The target is a YCII-related domain-containing protein from Chitinophaga, possibly just one domain of it: MQEFILLIWQDDTLLSDDQQQARSKQLSRWIRDLSQQQLFVTAHTFWDYGYTVTGEANRPLRNINPIRGNMQISGYMIVLAKSIQEATSLAKAYPGINFGAEVEVRELRRS

The starting binder is a nanobody of 113 residues: DVQLQASGGGSVQAGGSLRLSCVASQNLSRFRVLGWYRQVPGSQRERVALIGRDEIFFAGSVEGRFTISRDNAKNSIYLQMNNLKPEDSAVYYCRARSDLFYWGQGTQVTVSS

A model of the two together, with the target as the first chain:
Amino acid sequence: MQEFILLIWQDDTLLSDDQQQARSKQLSRWIRDLSQQQLFVTAHTFWDYGYTVTGEANRPLRNINPIRGNMQISGYMIVLAKSIQEATSLAKAYPGINFGAEVEVRELRRS
Amino acid sequence: DVQLQASGGGSVQAGGSLRLSCVASQNLSRFRVLGWYRQVPGSQRERVALIGRDEIFFAGSVEGRFTISRDNAKNSIYLQMNNLKPEDSAVYYCRARSDLFYWGQGTQVTVSS
Repeated sequence: MQEFILLIWQDDTLLSDDQQQARSKQLSRWIRDLSQQQLFVTAHTFWDYGYTVTGEANRPLRNINPIRGNMQISGYMIVLAKSIQEATSLAKAYPGINFGAEVEVRELRRS
Repeated sequence: DVQLQASGGGSVQAGGSLRLSCVASQNLSRFRVLGWYRQVPGSQRERVALIGRDEIFFAGSVEGRFTISRDNAKNSIYLQMNNLKPEDSAVYYCRARSDLFYWGQGTQVTVSS
């Protein structure tokens, strides 16, 4: 079993109050199902702002200008899978996709 | 139960100014992020300005022309909009966020040429 990070990109402006609650309930069920299979490691959500720090001039970039219109990185999850193909299948079942999220899947290297 | 009431919209000629207000029914300290969004018909809402604890963020299209502030004593946030352009015409919404996010009712801003 290897660790995979699921980077969540989301446009939070799309959701009504009812949709936010529906997403939250579906996410809780999805996490419980993964935890019962011992495939869930951790998850965190981010606040709506942050900085990008570069090696060029002292100019931090604000996280208010997302690369894909209103999409911004909104959180992450770490899951266990046997392969990136299996991790991608878990990500396709992530409920946020039905609410406009995009999920970027990457394998974590062991150090 | 969180309620937000936005006001201060109206009609103005290009180059003019408007100040939007948003009053929360609860103490602003309950929210980690507050801000203003806008929407033109047929488009998604877009972020205009956010205010965190001490951090202020603007959309690139309004930076230098808009300012955001808050008055914790009045449970209010404000958007000062200067040098308005026709492309600033939209319905403006305030939003407050803690674990969930909450929208105010929109206020219309119309900027004529």

The site spans a target loop around Asp12 and Thr13, a helix carrying Gln20, and further loops that include Trp47, Asp48, Tyr49 and Ile64. The nanobody's CDR3 faces Asp12, Gln20 and Asp48, its CDR1 and CDR2 gather around Tyr49, and its framework leans against Thr13. Numbering runs sequentially along each chain, without an antibody scheme.

All the structures and outcomes here are computed predictions, not measurements. Each round alters the working design, meaning the best one so far, and is compared with it.

## Round 1: position 101

With p.Phe101Tyr in place, predicted binding rises. This CDR3 phenylalanine lies against the target's Asp12, Leu15 and Gln20. Tyrosine keeps the ring and a backbone-mediated hydrogen bond with Gln20, and adds hydrogen bonds to the target backbone at Asp12, Leu14 and Leu15. The binder's Arg95 also gains a bond to the Asp12 backbone. The new hydroxyl seems well suited to a loop with exposed backbone groups, and this variant becomes the working design.

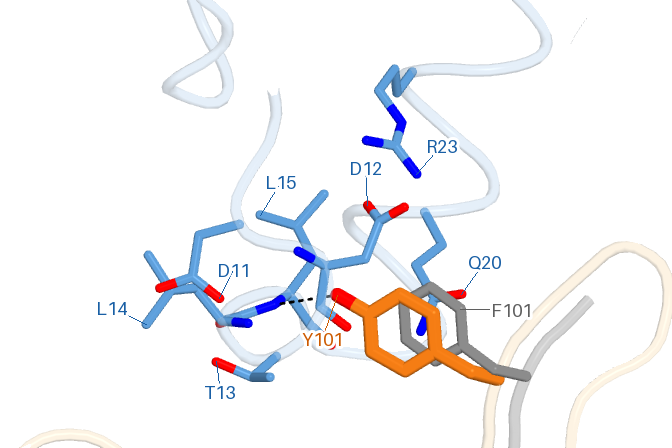
Close-up of p.Phe101Tyr near target Asp12, Leu14, Leu15 and Gln20, with the old side chain gray, the new one orange and target residues blue. In every panel, a dashed line is a polar contact in that particular model; only those that persist from model to model count as bonds in the text.

## Round 2: positions 50, 58 and 100

For p.Leu50Gly + p.Phe58Tyr + p.Leu100Phe, the predicted binding is much weaker than the working design's. Before the change, the binder's Leu50 rests on target Asp48 and Tyr49, its Leu100 meets Gln20, and its Phe58 has no steady partner. The variant cannot be placed reliably, so there are no new contacts to explain the drop. It is set aside.

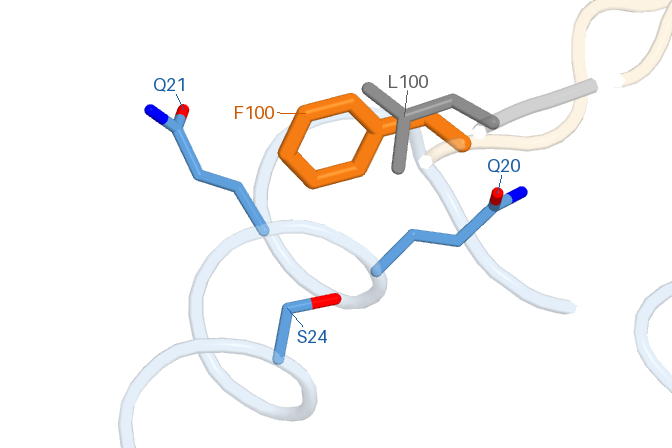
The p.Leu100Phe substitution beside target Gln20, Gln21 and Ser24.

## Round 3: positions 95, 97 and 101

Swap in p.Arg95Trp + p.Arg97Ser + p.Tyr101Glu and the nanobody is predicted to be a far weaker binder. Both CDR3 arginines normally form salt bridges with the target's Asp48. Removing them while adding a negative charge near target Asp12 plausibly spoils the charge match, though no dependable model of the complex emerges.

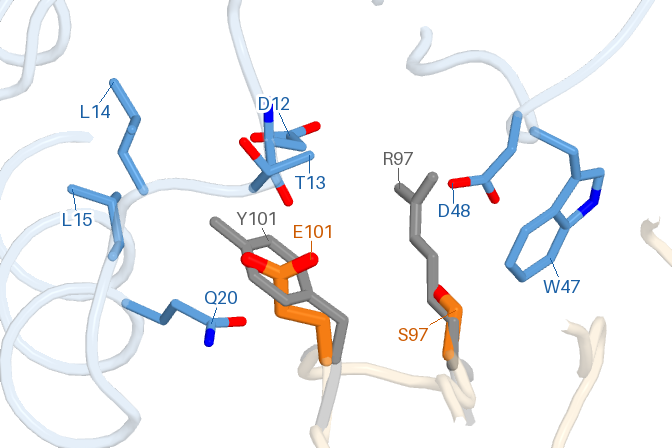
The p.Tyr101Glu and p.Arg97Ser substitutions, overlaid on the earlier design's pose, near target Asp12, Gln20, Trp47 and Asp48.

## Round 4: positions 50, 95 and 101

With p.Leu50Ile + p.Arg95Glu + p.Tyr101Met, predicted binding falls sharply, and the binder's placement becomes uncertain. Glutamate puts a negative charge where arginine paired with target Asp48, and methionine lacks the hydroxyl that reached the Asp12 loop. Either could be costly, and the isoleucine's share is unknown.

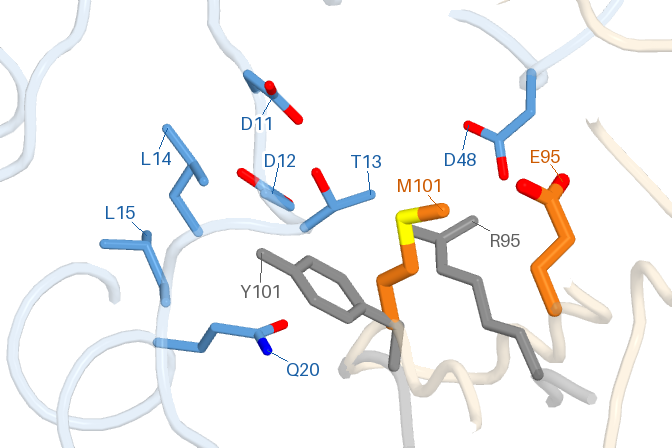
The p.Tyr101Met and p.Arg95Glu substitutions near target Asp12, Leu15, Gln20 and Asp48.

## Round 5: positions 55, 97 and 101

The computed call for p.Glu55Asp + p.Arg97Ser + p.Tyr101Phe is weaker binding. In CDR2, Asp55 hydrogen-bonds to the target's Tyr51, where the glutamate bonded to Tyr49. Ser97 offers target Asp48 a hydrogen bond in place of a salt bridge and gives up contact with Trp47. Phe101 loses tyrosine's bonds to the target loop, and the binder's Arg95 lets go of the Asp12 backbone. These CDR3 losses probably outweigh a new contact between binder Val33 and target Asp48.

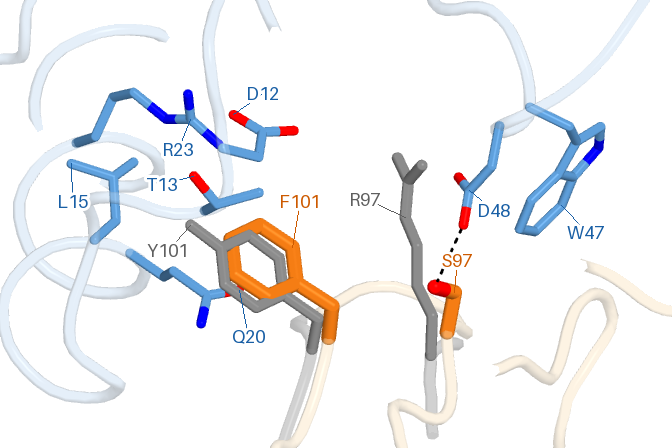
The p.Tyr101Phe and p.Arg97Ser substitutions near target Asp12, Gln20, Trp47 and Asp48.

## Round 6: position 58

Introduce p.Phe58Tyr and predicted binding stays about where it was. This CDR2 phenylalanine has no steady contact, and tyrosine only grazes the target's Asn63 and Ile64. The added hydroxyl apparently finds little to do at the rim, and the working design keeps Phe58.

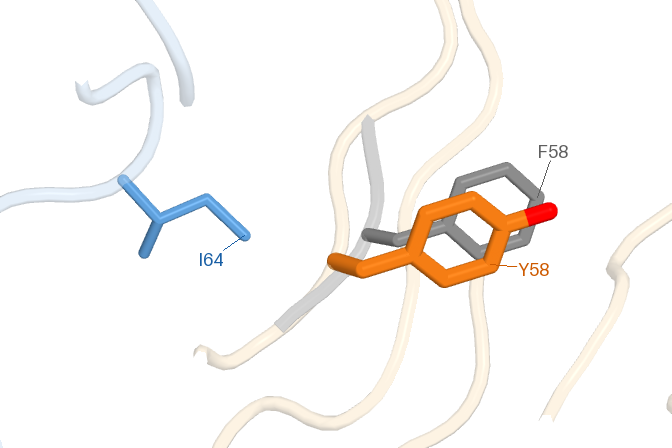
The p.Phe58Tyr substitution beside target Ile64.

## Round 7: positions 56, 98 and 101

With p.Ile56Phe + p.Ser98Asp + p.Tyr101Asn, modelled binding drops steeply, leaving no trustworthy pose. The binder's Ile56 has no steady contact and its Ser98 only brushes target Trp47, so Tyr101 has the most to lose. Asparagine can hydrogen-bond but may be too short to replace it, and the aspartate brings negative charge to an acidic site.

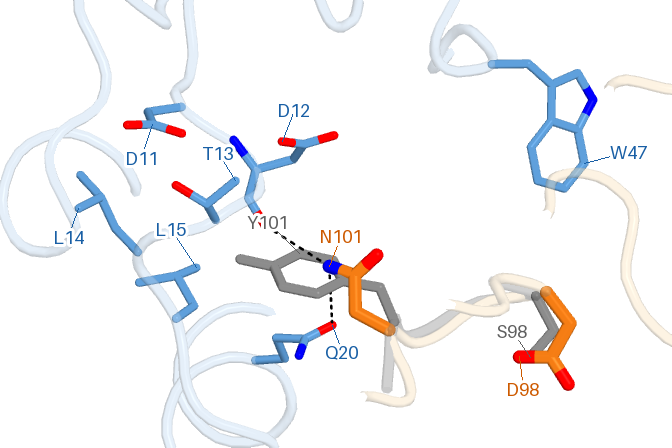
The p.Tyr101Asn and p.Ser98Asp substitutions near target Asp12, Leu15, Gln20 and Trp47.

## Round 8: positions 33, 57 and 95

For p.Val33Leu + p.Phe57Leu + p.Arg95Phe, the prediction is much weaker binding. The binder's Val33, in CDR1, sits against target Trp47 and Tyr49, while its Phe57 covers the target stretch from Tyr49 to Tyr51. Both are reshaped just as the salt bridge from Arg95 to target Asp48 is removed. With no reliable pose, the effects cannot be separated.

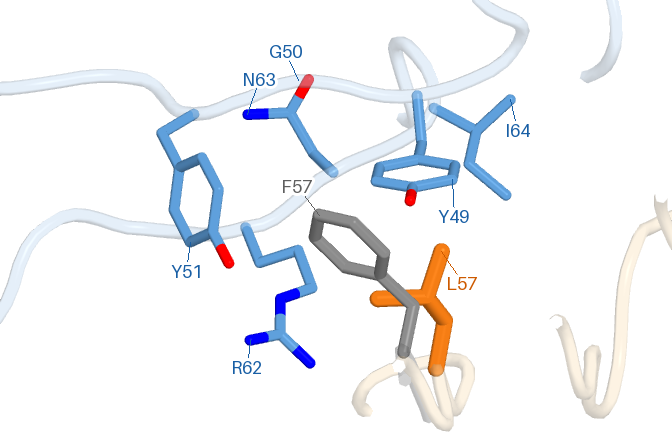
The p.Phe57Leu substitution near target Tyr49, Tyr51, Arg62 and Ile64.

## Round 9: positions 33, 56 and 97

Swap in p.Val33Tyr + p.Ile56Leu + p.Arg97Gln and the expected result is a far weaker binder, with no settled position on the target. Glutamine cannot keep arginine's salt bridge to target Asp48, and a tyrosine may crowd the space valine occupies beside target Trp47 and Tyr49. Both explanations remain guesses.

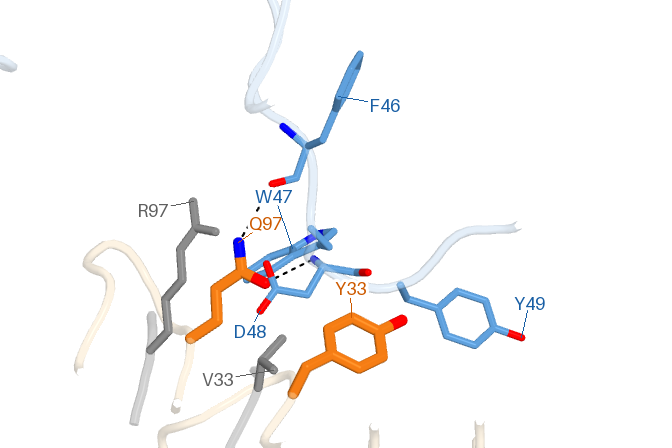
The p.Arg97Gln and p.Val33Tyr substitutions near target Trp47, Asp48 and Tyr49.

## Round 10: position 99

With p.Asp99Glu in place, predicted binding stays roughly level. The CDR3 aspartate has no steady partner, and the longer glutamate just reaches the target's Ser24. The same charge with a glancing contact seems to change little, so Asp99 stays.

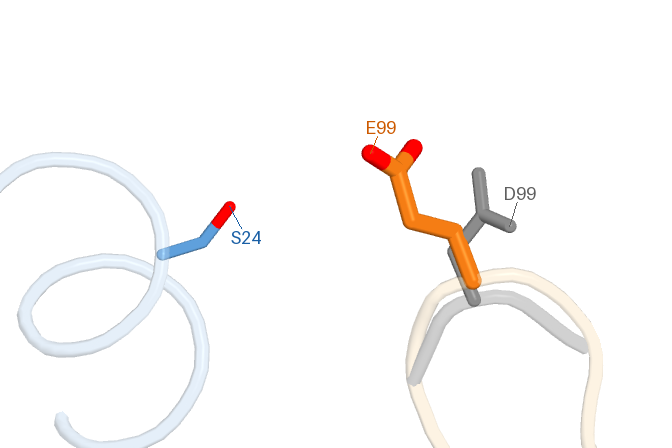
The p.Asp99Glu substitution beside target Ser24.

## Round 11: positions 50, 98 and 101

The computed call for p.Leu50Pro + p.Ser98Leu + p.Tyr101Trp is a large loss of binding. Proline could distort the binder strand that faces target Asp48 and Tyr49. Tryptophan is aromatic, but bulkier than tyrosine and without its hydroxyl, so it may fit the target's Asp12 loop poorly. The model is too uncertain to confirm either idea.

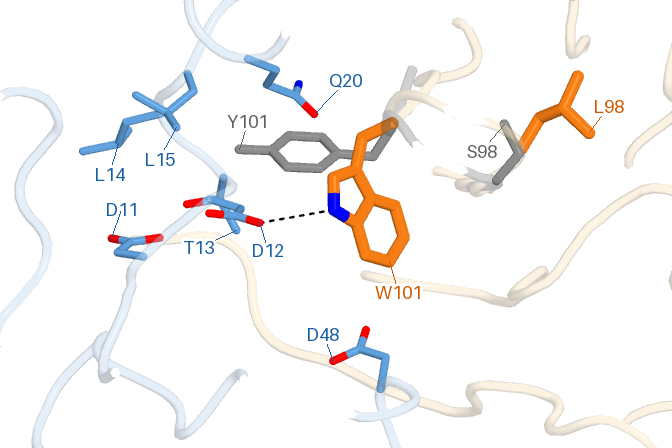
The p.Tyr101Trp and p.Ser98Leu substitutions near target Asp12, Leu15, Gln20 and Asp48.

## Round 12: position 95

Introduce p.Arg95Asn and the nanobody is predicted to bind far more weakly, with no credible pose. Here a single substitution is responsible. Arg95 links two parts of the target, through a salt bridge to Asp48 and a hydrogen bond to the Asp12 backbone. Short, neutral asparagine presumably cannot do that job. Losing this arginine could also account for rounds 3, 4 and 8.

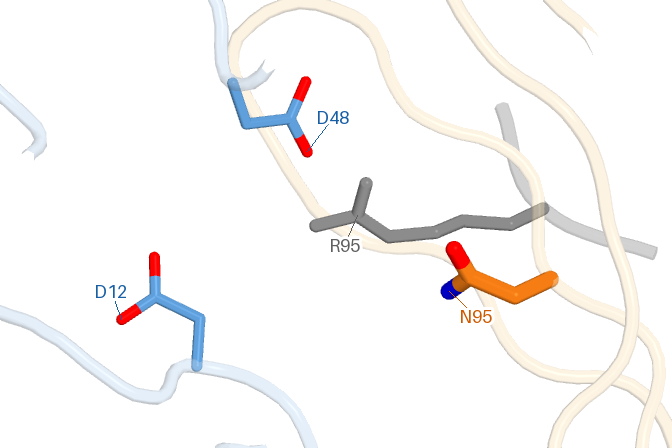
The p.Arg95Asn substitution near target Asp12 and Asp48.

## Round 13: positions 52, 98 and 101

With p.Gly52Ala + p.Ser98Asn + p.Tyr101Phe, modelled binding holds about steady. Ala52 in CDR2 turns a faint touch on target Tyr49 into proper packing, Asn98 skims target Trp47 as serine did, and Phe101 again gives up the bonds to the loop backbone. The binder's Arg47 gains contact with target Asn65, while its Val33, Tyr37 and Glu55 each lose an interaction. Gains and losses may cancel, and the working design is unchanged.

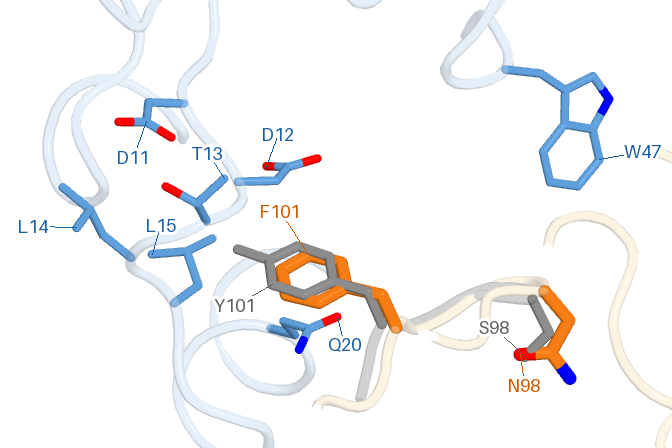
The p.Tyr101Phe and p.Ser98Asn substitutions near target Asp12, Leu15, Gln20 and Trp47.

## Round 14: positions 32, 101 and 102

For p.Arg32Tyr + p.Tyr101His + p.Tyr102Phe, predicted binding is far below the working design's. All three original residues touch the target: Arg32 meets Trp47 and hydrogen-bonds to Tyr49, Tyr101 holds the Asp12 loop, and Tyr102 lies against Asp17. Histidine's shorter reach may matter, but without a dependable pose no single cause can be named.

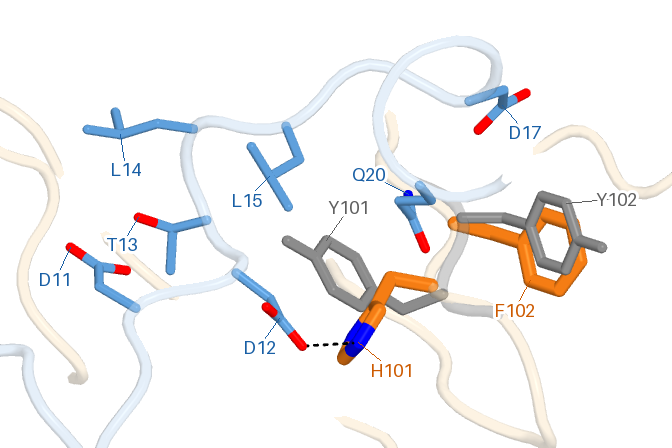
The p.Tyr101His and p.Tyr102Phe substitutions near target Asp12, Leu15, Asp17 and Gln20.

## Round 15: positions 58, 99 and 100

Swap in p.Phe58Tyr + p.Asp99Glu + p.Leu100Phe and the nanobody ends up a stronger predicted binder. Tyr58 and Glu99 make only light contact, with target Ile64 and Ser24 respectively. Where Leu100 reached only Gln20, Phe100 spreads across Gln20, Gln21 and Ser24 on the target helix. Since the other two substitutions were neutral alone, the broader ring is the likeliest contributor, although it is never tested by itself. All three enter the working design.

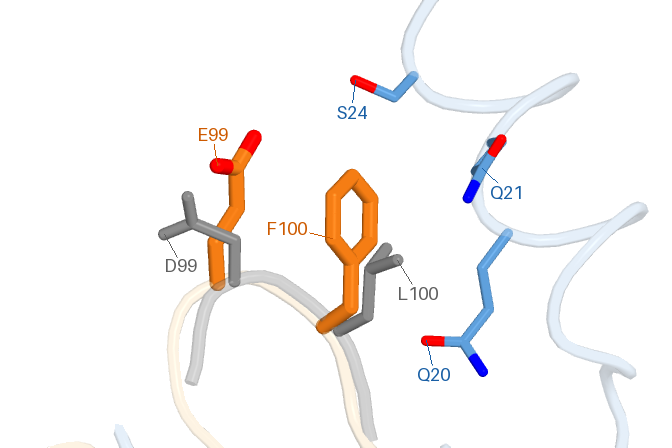
The p.Leu100Phe and p.Asp99Glu substitutions beside target Gln20, Gln21 and Ser24.

## Round 16: positions 50, 57 and 101

With p.Leu50Pro + p.Phe57Leu + p.Tyr101Pro, predicted binding falls a long way, and the complex cannot be modelled with confidence. The binder loses the ring that covers target Tyr49, Tyr51, Arg62 and Ile64, along with the ring at the Asp12 loop. Proline also lacks a backbone NH, which could disrupt the main-chain hydrogen bond from position 101 to target Gln20.

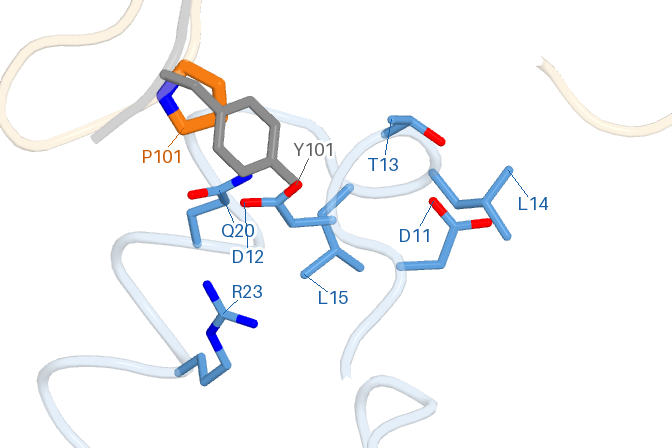
The p.Tyr101Pro substitution near target Asp12, Leu15 and Gln20.

## Round 17: positions 33, 57 and 58

The computed call for p.Val33Thr + p.Phe57Lys + p.Tyr58Val is much weaker binding, with the pose unresolved. Threonine adds polarity against target Trp47 and Tyr49, and lysine replaces an aromatic ring with a positive charge near target Arg62. Either may suit this patch poorly, while the binder's Tyr58 has little contact to lose.

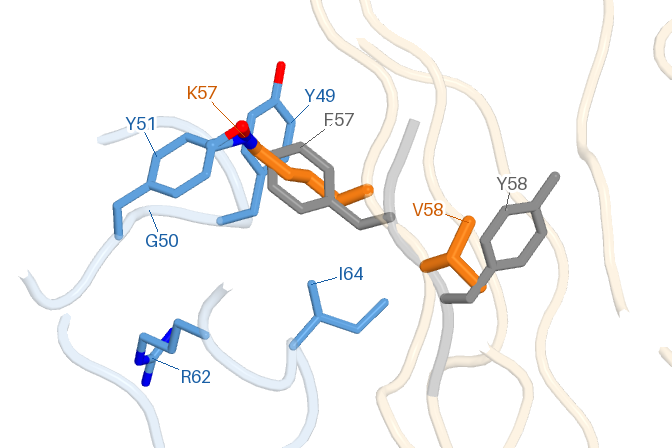
The p.Phe57Lys and p.Tyr58Val substitutions near target Tyr49, Tyr51, Arg62 and Ile64.

## Round 18: positions 50, 52 and 55

Introduce p.Leu50Gly + p.Gly52Ala + p.Glu55Asp and predicted binding improves. Ala52 settles against the target's Tyr49, but Gly50 gives up leucine's contacts with Asp48, Tyr49 and Ile64, and Asp55 only brushes Tyr49 and Tyr51. The binder's Arg32, Phe57 and Arg97 also each lose an interaction. The contacts do not explain the gain, though CDR2 may simply seat differently. All three substitutions are kept.

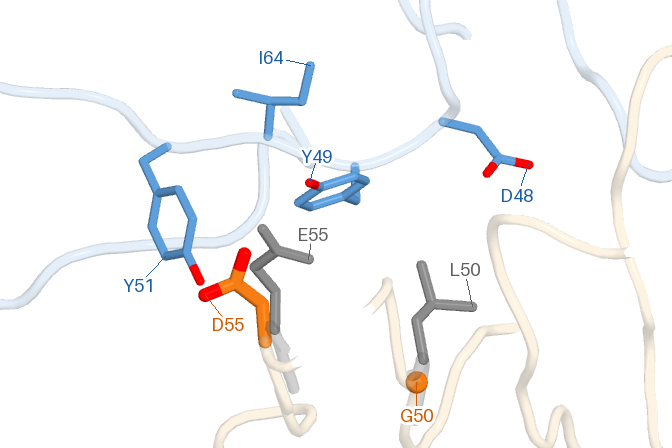
The p.Glu55Asp and p.Leu50Gly substitutions near target Asp48, Tyr49, Tyr51 and Ile64.

## The resulting design

The best design overall comes from round 18, with a confidently modelled interface and far better predicted binding than the start. It carries p.Leu50Gly + p.Gly52Ala + p.Glu55Asp + p.Phe58Tyr + p.Asp99Glu + p.Leu100Phe + p.Phe101Tyr. That includes every substitution from round 2, a reminder that a combination's outcome can depend on the residues around it.

Its sequence is: DVQLQASGGGSVQAGGSLRLSCVASQNLSRFRVLGWYRQVPGSQRERVAGIARDDIFYAGSVEGRFTISRDNAKNSIYLQMNNLKPEDSAVYYCRARSEFYYWGQGTQVTVSS

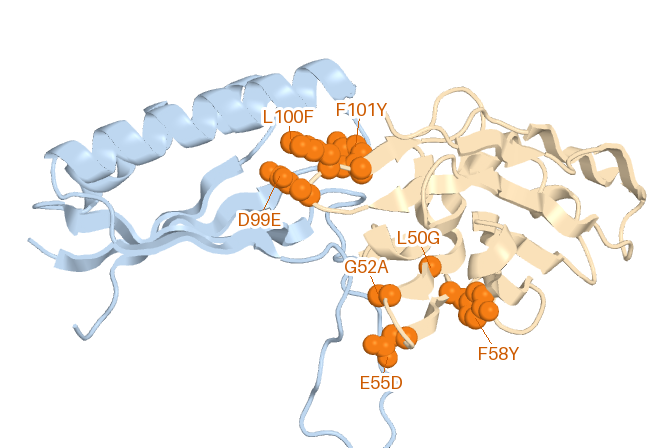
The whole final complex, with the target pale blue, the binder pale orange and side chains that differ from the start as orange spheres.

## What this target wants

The predictions favor long, positively charged side chains facing the target's Asp12 and Asp48. The binder's Arg95 has the clearest support. Arg97 forms salt bridges with both aspartates in the final model, and every variant replacing it fares worse, though always alongside other changes.

They also favor aromatic rings in CDR3: tyrosine at 101, to hydrogen-bond with the target loop's backbone, and probably phenylalanine at 100, along the Gln20 helix. Phenylalanine at 101 is tolerable in one combination, but no other replacement there appears in a variant that holds up.

Around the target's Tyr49, the models favor nonpolar contact from the binder's Val33, Ala52 and Phe57, with Arg32 against neighboring target Trp47. Framework Tyr37 and Trp103 cover target Thr13, though neither is varied. Binder positions 58 and 99 accept conservative changes, and 50 can do without a side chain in the final setting.

The changes to avoid, going by these predictions, are removing either CDR3 arginine and, less certainly, losing the ring at 57 or 101 or putting proline at 50.